# Tuning a minibinder against a sponge calponin-homology domain

The starting design is a 74-residue minibinder with two helices, set against a calponin-homology (CH) domain-containing protein from Amphimedon queenslandica.

Target sequence: MDGPDNLLETQAGRSALRVTTTAYTKWINAHFKAAGEEELTDLFNDLRDGSKLMTLIEILTGTKLVREKGKTRNHHMINITTVIDFLQSKEKIDLVGITSSGIADGNQTLTLGLIWKLILRYQVLIIT

Starting design: SEEELEEEEEDLPYLLENLPEIVEFNFRMLREIFGSSGGLSEEEEEEEERQKEILAKFLVRFYEFELEELRRAQ

Co-folded model of the target and the binder:
């Protein structure tokens, strides 16, 4: 690749990001489809409100999570925080570095990092 | 959208030809989130290599299924 040293600014880096995003989106949507939930169309925007992320966790773990009824960014952050706290305390997944504000803002790196932790925890049987 | 679908079809050959680079890209990003300053210990490096293998297999298995569906549609 004949570009600058910054991987995020190269065509190769953009393609790697896109391939990863597509695979993670399809993984989530396989779970949603099996559960009768509406599939995501834009991974980074669709998870910002926390509700679809809660739905994913409920499917993966068989638990129920309490959602905030409001629609403000603060309500979104409370929903996302509920997910993060559940994953760390009950599922023992280390999410240090992931912020509720980053997910609520659609941060690509933080969103993909969170999903990777879920894939690593819940999809391990495919990998062997 | 149609643009996303077209890019997906192009992404399958790219994945198969560039898998190590795609995995390395992902772990550079993951280090920005989860890594400690100053680098990784030996144990952390070994765990990262294990996870790289997991990601590679995840991506390959996922796109093998997509490739097979595409071939059957031909």
């Amino acid at each position: 690749m004949d570009g600058p040293d910054n991987l995020l600014e190269t065509q190769a880096g953009r393609s790697a990001l896109r391939v990863t995003t597509t695979a993670y989106t399809k993984w989530i949507n396989a779970h949603f489809k099996a559960a009768g939930e509406e599939e995501l169309t834009d991974l980074f925007n669709d998870l910002r409100d926390g509700s679809k992320l809660m739905t994913l966790i409920e499917i993966l773990t068989g638990t129920k999570l309490v959602r905030e009824k409001g629609k403000t960014r603060n309500h979104h952050m409370i929903n996302i925080t509920t997910v993060i706290d559940f994953l760390q305390s009950k599922e023992k997944i280390d999410l240090v570095g992931i912020t509720s504000s980053g997910i609520a803002d659609g941060n690509q790196t933080l969103t993909l990092g969170l999903i990777w932790k879920l894939i690593l925890r819940y999809q391990v049987l495919i990998i062997t | 959208s149609e643009e996303e679908l077209e890019e997906e079809e192009e992404d399958l050959p790219y994945l198969l030809e560039n898998l190590p680079e795609i995995v390395e890209f992902n772990f550079r990003m993951l280090r920005e989130i989860f890594g400690s300053s100053g680098g990784l210990s030996e144990e952390e490096e070994e765990e990262e290599e294990r996870q790289k293998e997991i990601l590679a297999k995840f991506l390959v298995r996922f796109y093998e299924f997509e490739l097979e569906e595409l071939r059957r549609a031909q």

The binder's first helix lays F25 against target L7, L8 and A16, and I33 and F34 around target I98. Its second helix rests F58 against target Y24 and W27. Both helices meet target W116, while acidic binder residues pair with target R18 and K26.

Every structure and binding effect here is a model's prediction, not an experimental finding. Each candidate is compared with the parent sequence, the best design up to that point.

## 1. Position 63

True or false: would Y to K at position 63 boost affinity?

Prediction: False; affinity stays about level. On the second helix, Y63 lies against target V19 and hydrogen-bonds to its backbone. Lysine makes no lasting contact, but binder I22 now reaches V19, which may compensate. The parent sequence stays.

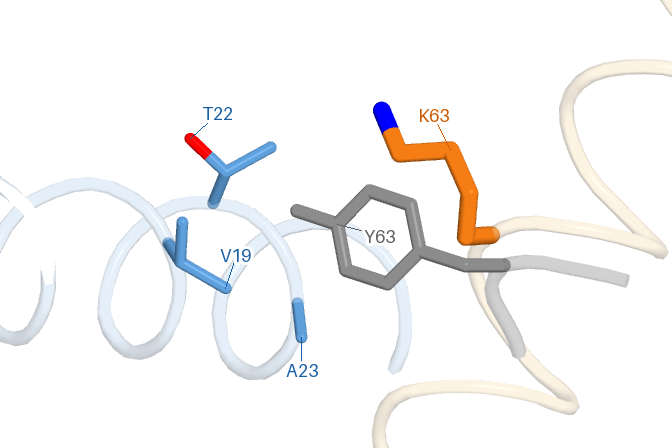
Y to K at position 63 near target V19, T22 and A23, with the old side chain gray, the new one orange and target residues blue. Only one of the repeated predictions is pictured each time, with dashes for its possible hydrogen bonds; only those that persist from model to model count as bonds in the text.

## 2. Positions 32 and 66

Would E to M at both positions 32 and 66 tighten or loosen the grip?

Prediction: Tighten it. On the first helix, E32 has no stable partner, whereas M32 meets target G3 and P4. On the second, M66 gives up glutamate's salt bridge to target K26 but still lies against that lysine. Methionine plausibly suits both proline's ring and lysine's hydrocarbon stem, though neither change can take the credit alone. This candidate becomes the parent sequence.

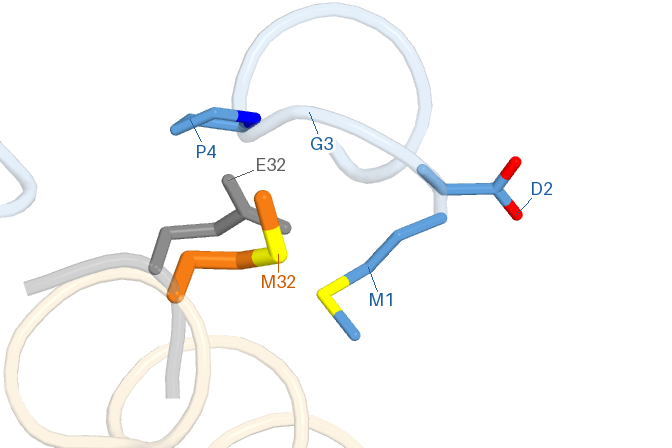
E to M at position 32, beside target G3 and P4.

## 3. Position 48

Say whether E to D at position 48 hurts or helps binding.

Prediction: Hurts. Neither acid holds a contact with the target from this second-helix position, so the interface offers little explanation. Aspartate generally favors helices less than glutamate does, which may be the cost. The change is dropped.

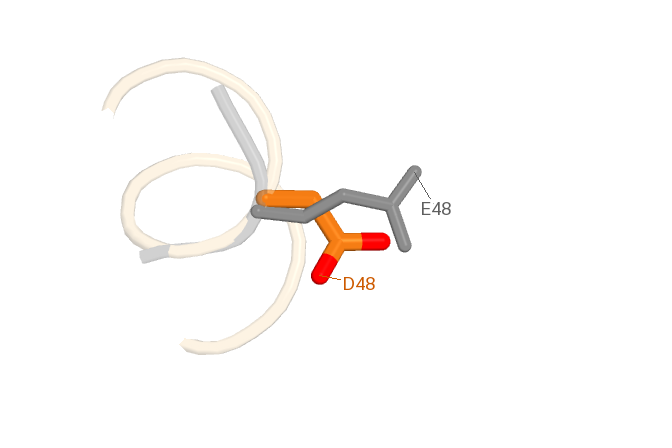
E to D at position 48, with no target residue close enough to draw.

## 4. Positions 34 and 51

True or false: would F to M at position 34, with Q to Y at position 51, boost affinity?

Prediction: False; affinity falls sharply. Binder F34 nestles among target L95, I98, G113 and K117, while methionine only grazes V96 and K117. On the second helix, tyrosine keeps Q51's contact with target L120 but loses its hydrogen bond to W116. Either loss could matter, and both changes are discarded.

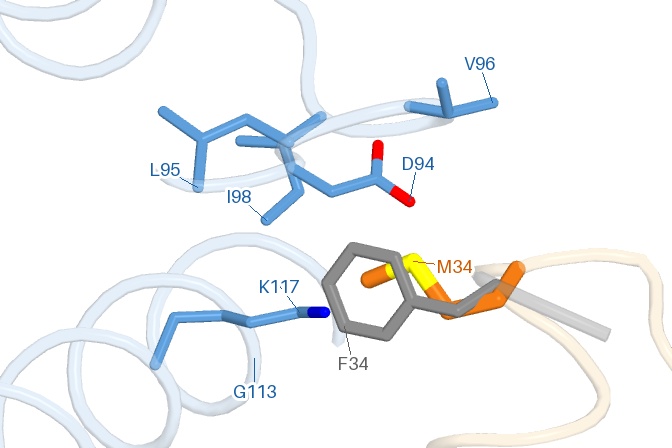
F to M at position 34, among target L95, V96, I98, G113 and K117.

## 5. Positions 22 and 32

Would I to V at position 22, with M to R at position 32, tighten or loosen the grip?

Prediction: Neither, likely. The smaller valine still reaches target A16 from the first helix. Arginine leaves target G3 and P4 and just brushes L7, suggesting that methionine's contacts there are not essential. The parent sequence is unchanged.

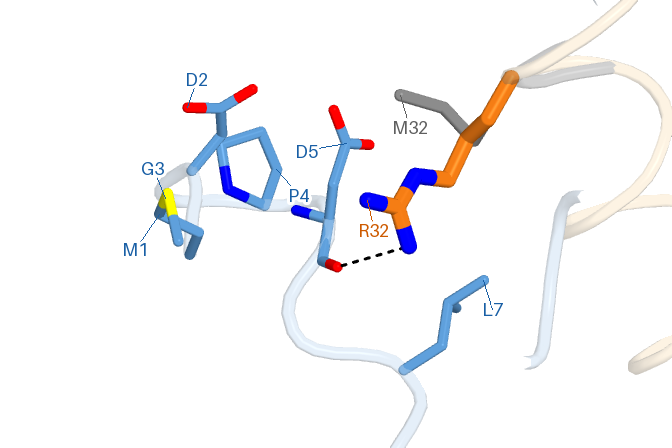
M to R at position 32, near target G3, P4 and L7.

## 6. Position 66

Say whether M to Q at position 66 hurts or helps binding.

Prediction: Hurts. Methionine rests against target K26, whereas the similarly sized but polar glutamine hardly reaches it. This single change suggests that nonpolar contact with the lysine's stem is useful. M66 stays.

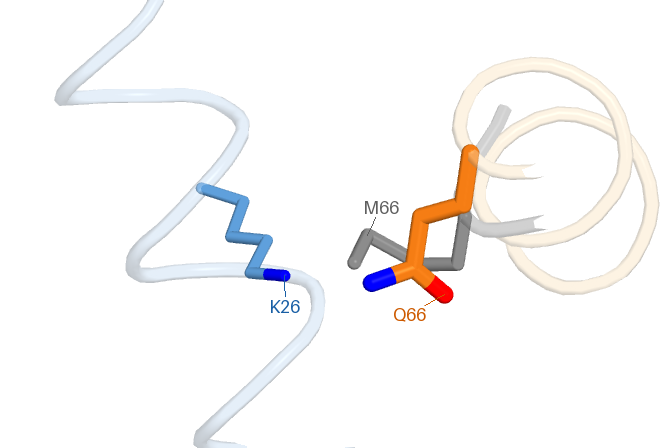
M to Q at position 66, beside target K26.

## 7. Positions 59 and 62

True or false: would L to K at position 59, with F to L at position 62, boost affinity?

Prediction: False; this candidate fares far worse, and the model cannot place it reliably on the target. In the parent sequence's second helix, L59 skims target A23 and F62 covers T22, A23 and K26. Adding charge beside this patch while shrinking its cover may disrupt the fit, but there are no trustworthy new contacts to check. Neither change is kept.

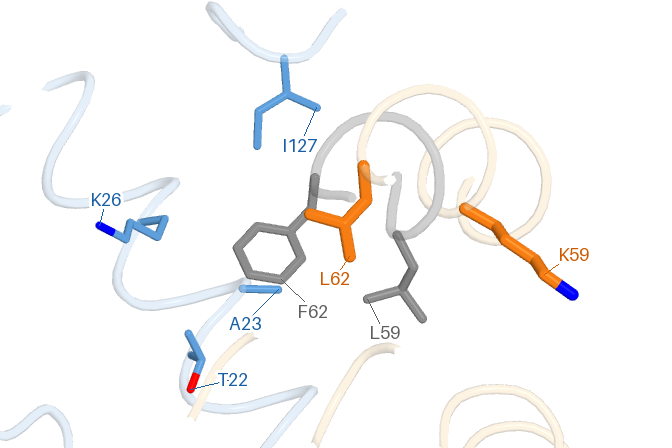
L to K at position 59 and F to L at position 62, laid onto the parent sequence's pose near target T22, A23 and K26.

## 8. Positions 30 and 34

Would L to M at position 30, with F to A at position 34, tighten or loosen the grip?

Prediction: Neither, likely. M30 keeps leucine's contact with target W116 and adds G113. Alanine vacates the phenylalanine's niche, only grazing target V96. Either M30 compensates or F34 matters less than its contacts imply, which casts suspicion on position 51 in candidate 4. The parent sequence stands.

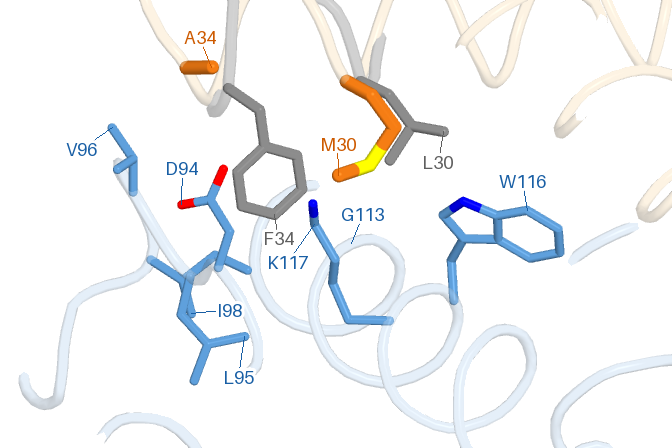
L to M at position 30 and F to A at position 34, near target V96, I98, G113 and W116.

## 9. Position 51

Say whether Q to I at position 51 hurts or helps binding.

Prediction: Hurts, and badly. Isoleucine touches target W116 but cannot hydrogen-bond to it, and the contact with L120 disappears. Binder F27 also loses W116. Both replacements of Q51 lose the hydrogen bond and appear in much poorer candidates, so that bond probably matters. Q51 stays.

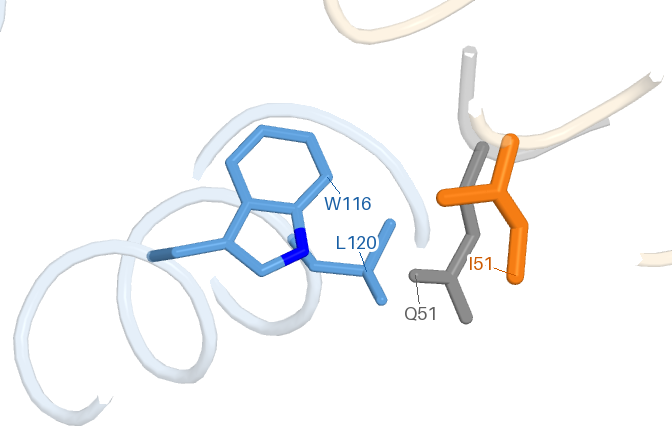
Q to I at position 51, beside target W116 and L120.

## 10. Position 8

True or false: would E to A at position 8 boost affinity?

Prediction: False; affinity holds roughly steady. Early in the first helix, E8 forms a salt bridge with target K26 that alanine cannot replace. Meanwhile, binder L55 gains target Y24, and Y63 gains V19 and T22. The bridge seems dispensable, but the change is not carried forward.

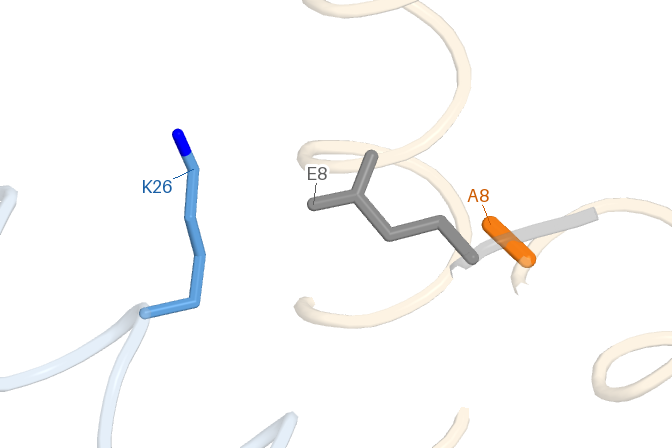
E to A at position 8, near target K26.

## 11. Position 32

Would M to F at position 32 tighten or loosen the grip?

Prediction: Loosen it. Phenylalanine meets target G3 and P4 just as methionine does, so the local contacts do not explain the decline. Farther along the helix, binder D11 loses target V19 and Y14 loses a hydrogen bond to the backbone of A12, perhaps because the rigid ring shifts the fit. M32 stays.

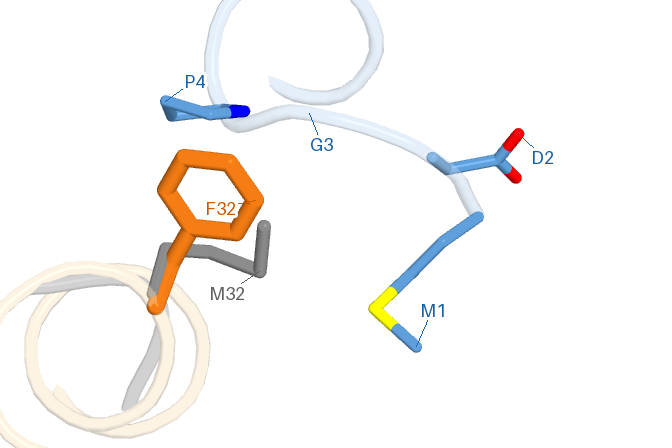
M to F at position 32, beside target G3 and P4.

## 12. Positions 30 and 32

Say whether L to F at position 30, with M to L at position 32, hurts or helps binding.

Prediction: Hurts. F30 adds target G113 to the contact with W116, and L32 retains G3 and P4. However, binder F25 loses target L17 and F34 loses L95. The bulkier ring may nudge the helix, although either change could be responsible. Both are set aside.

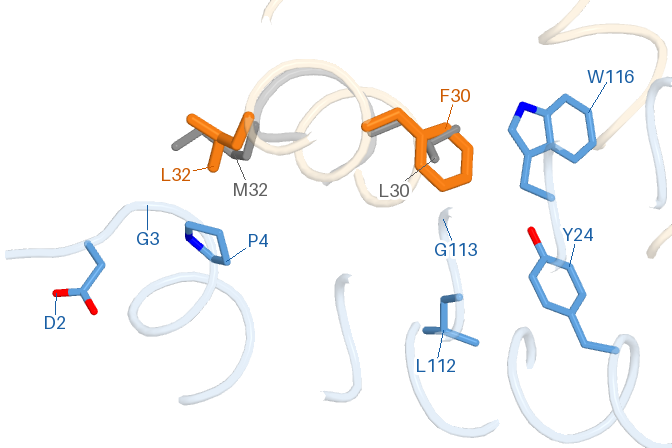
L to F at position 30 and M to L at position 32, near target G3, P4, G113 and W116.

## 13. Positions 11 and 26

True or false: would D to E at position 11, with N to Y at position 26, boost affinity?

Prediction: False; affinity drops steeply. E11 keeps the salt bridge to target R18 but loses aspartate's contact with V19 and hydrogen bond to T22. Y26 gives up asparagine's hydrogen bond to target T20, instead reaching W116 and hydrogen-bonding to Y24 and the backbone of L112.

These new contacts do not rescue the pair. The short original side chains may seat the first helix better, and both remain.

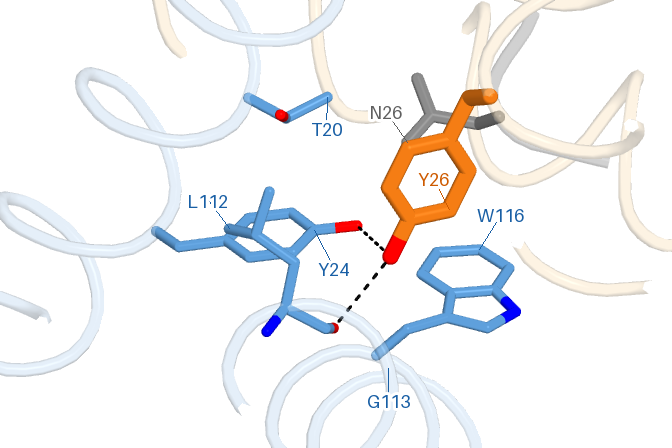
N to Y at position 26, among target T20, Y24, L112 and W116.

## 14. Position 8

Would E to I at position 8 tighten or loosen the grip?

Prediction: Tighten it. Isoleucine loses the salt bridge to target K26 and only lightly meets T22. Binder L55 gains target Y24, and Y63 gains V19 and T22, while M32 lets go of G3. Alanine brings the same gains without improvement, so the contacts leave isoleucine's advantage largely unexplained. This candidate becomes the parent sequence.

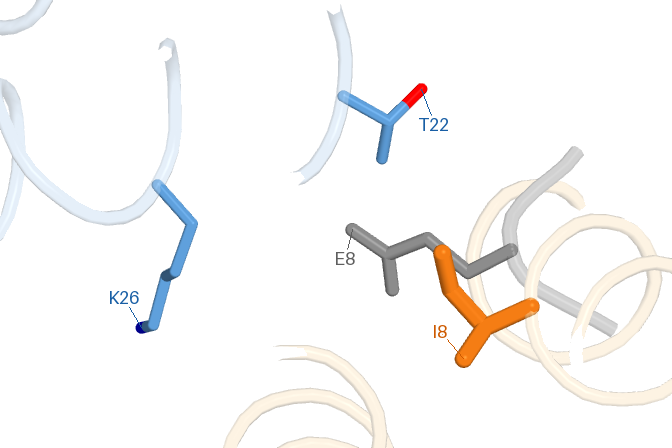
E to I at position 8, near target T22 and K26.

## 15. Position 33

Say whether I to S at position 33 hurts or helps binding.

Prediction: Hurts. From the first helix, I33 fits against target G97, I98, T109 and L110. Serine trades that snug fit for a hydrogen bond to the backbone of T109, apparently too little return on a largely nonpolar patch. I33 stays.

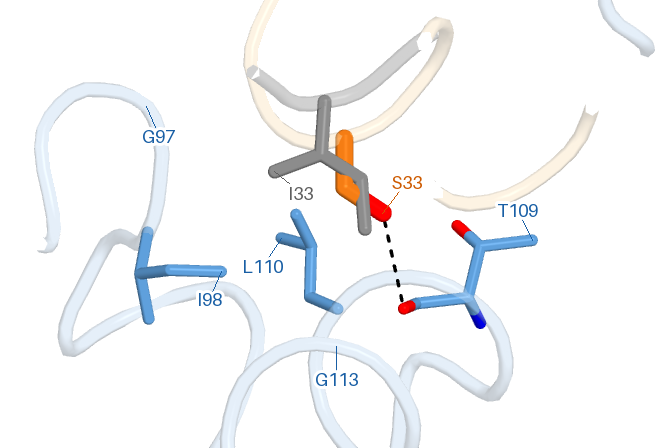
I to S at position 33, among target G97, I98, T109 and L110.

## 16. Positions 29 and 62

True or false: would M to I at position 29, with F to M at position 62, boost affinity?

Prediction: False; affinity is about the same. I29 keeps target T109 but loses methionine's reach to L8. M62 preserves phenylalanine's contacts with target K26 and W27 and adds A23, so a ring does not seem obligatory there. The parent sequence is retained.

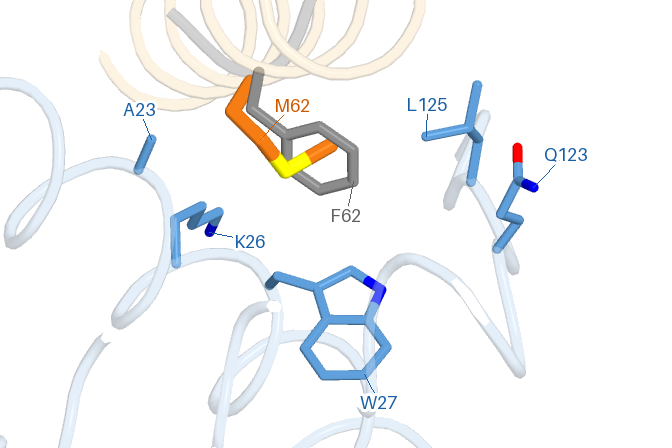
F to M at position 62, beside target A23, K26 and W27.

## 17. Position 17

Would E to K at position 17 tighten or loosen the grip?

Prediction: Neither, likely. Neither side chain engages the target consistently from this first-helix position, which probably explains why reversing the charge matters little. The change is not adopted.

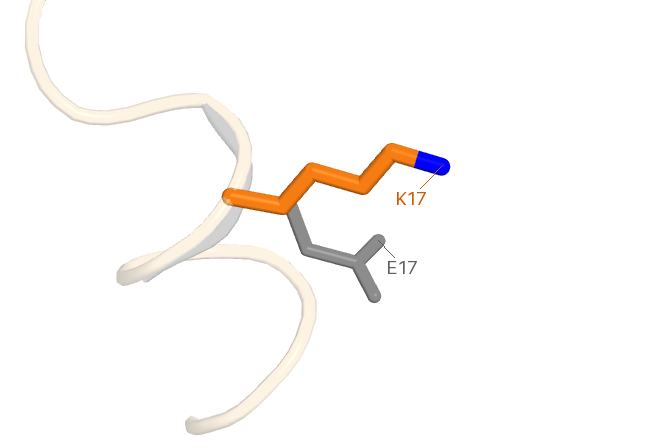
E to K at position 17, with no target residue near enough to show.

## What the target wants

The best design overall is candidate 14, carrying E to I at position 8 and E to M at positions 32 and 66. It is predicted to bind better than the start, with a confidently modelled interface.

Final design: SEEELEEIEEDLPYLLENLPEIVEFNFRMLRMIFGSSGGLSEEEEEEEERQKEILAKFLVRFYEFMLEELRRAQ

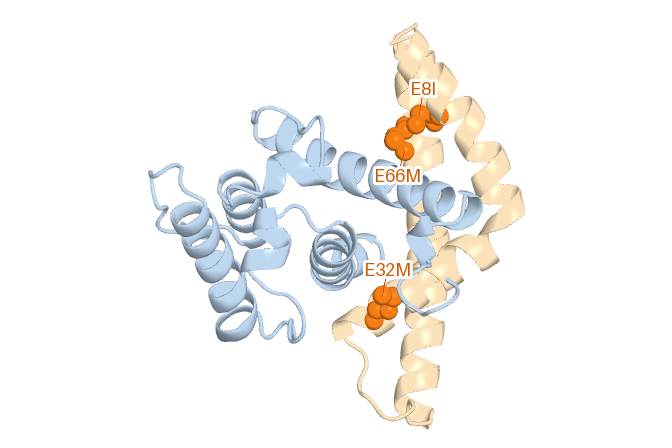
The whole final complex, with the target pale blue, the binder pale orange and side chains that differ from the start as orange spheres.

The predictions favor a mostly nonpolar interface with well-placed polar contacts. Single changes support glutamine at binder position 51 to hydrogen-bond with target W116, isoleucine at 33 for the patch around target I98 and L110, methionine at 66 against target K26, and isoleucine at 8. Methionine fares better than phenylalanine at 32, although its contacts fade in the final model.

Paired changes suggest keeping the short, polar D11 and N26 opposite target R18 and T20, and a long or aromatic nonpolar side chain at 62. Binder F25 and F58 make broad contacts but are untested.

The predictions argue against losing the hydrogen bond at 51, putting serine at 33 or glutamine at 66, and introducing aspartate at 48. Larger rings at 26 and 30 and lysine at 59 are also suspect, though each appears only alongside another change.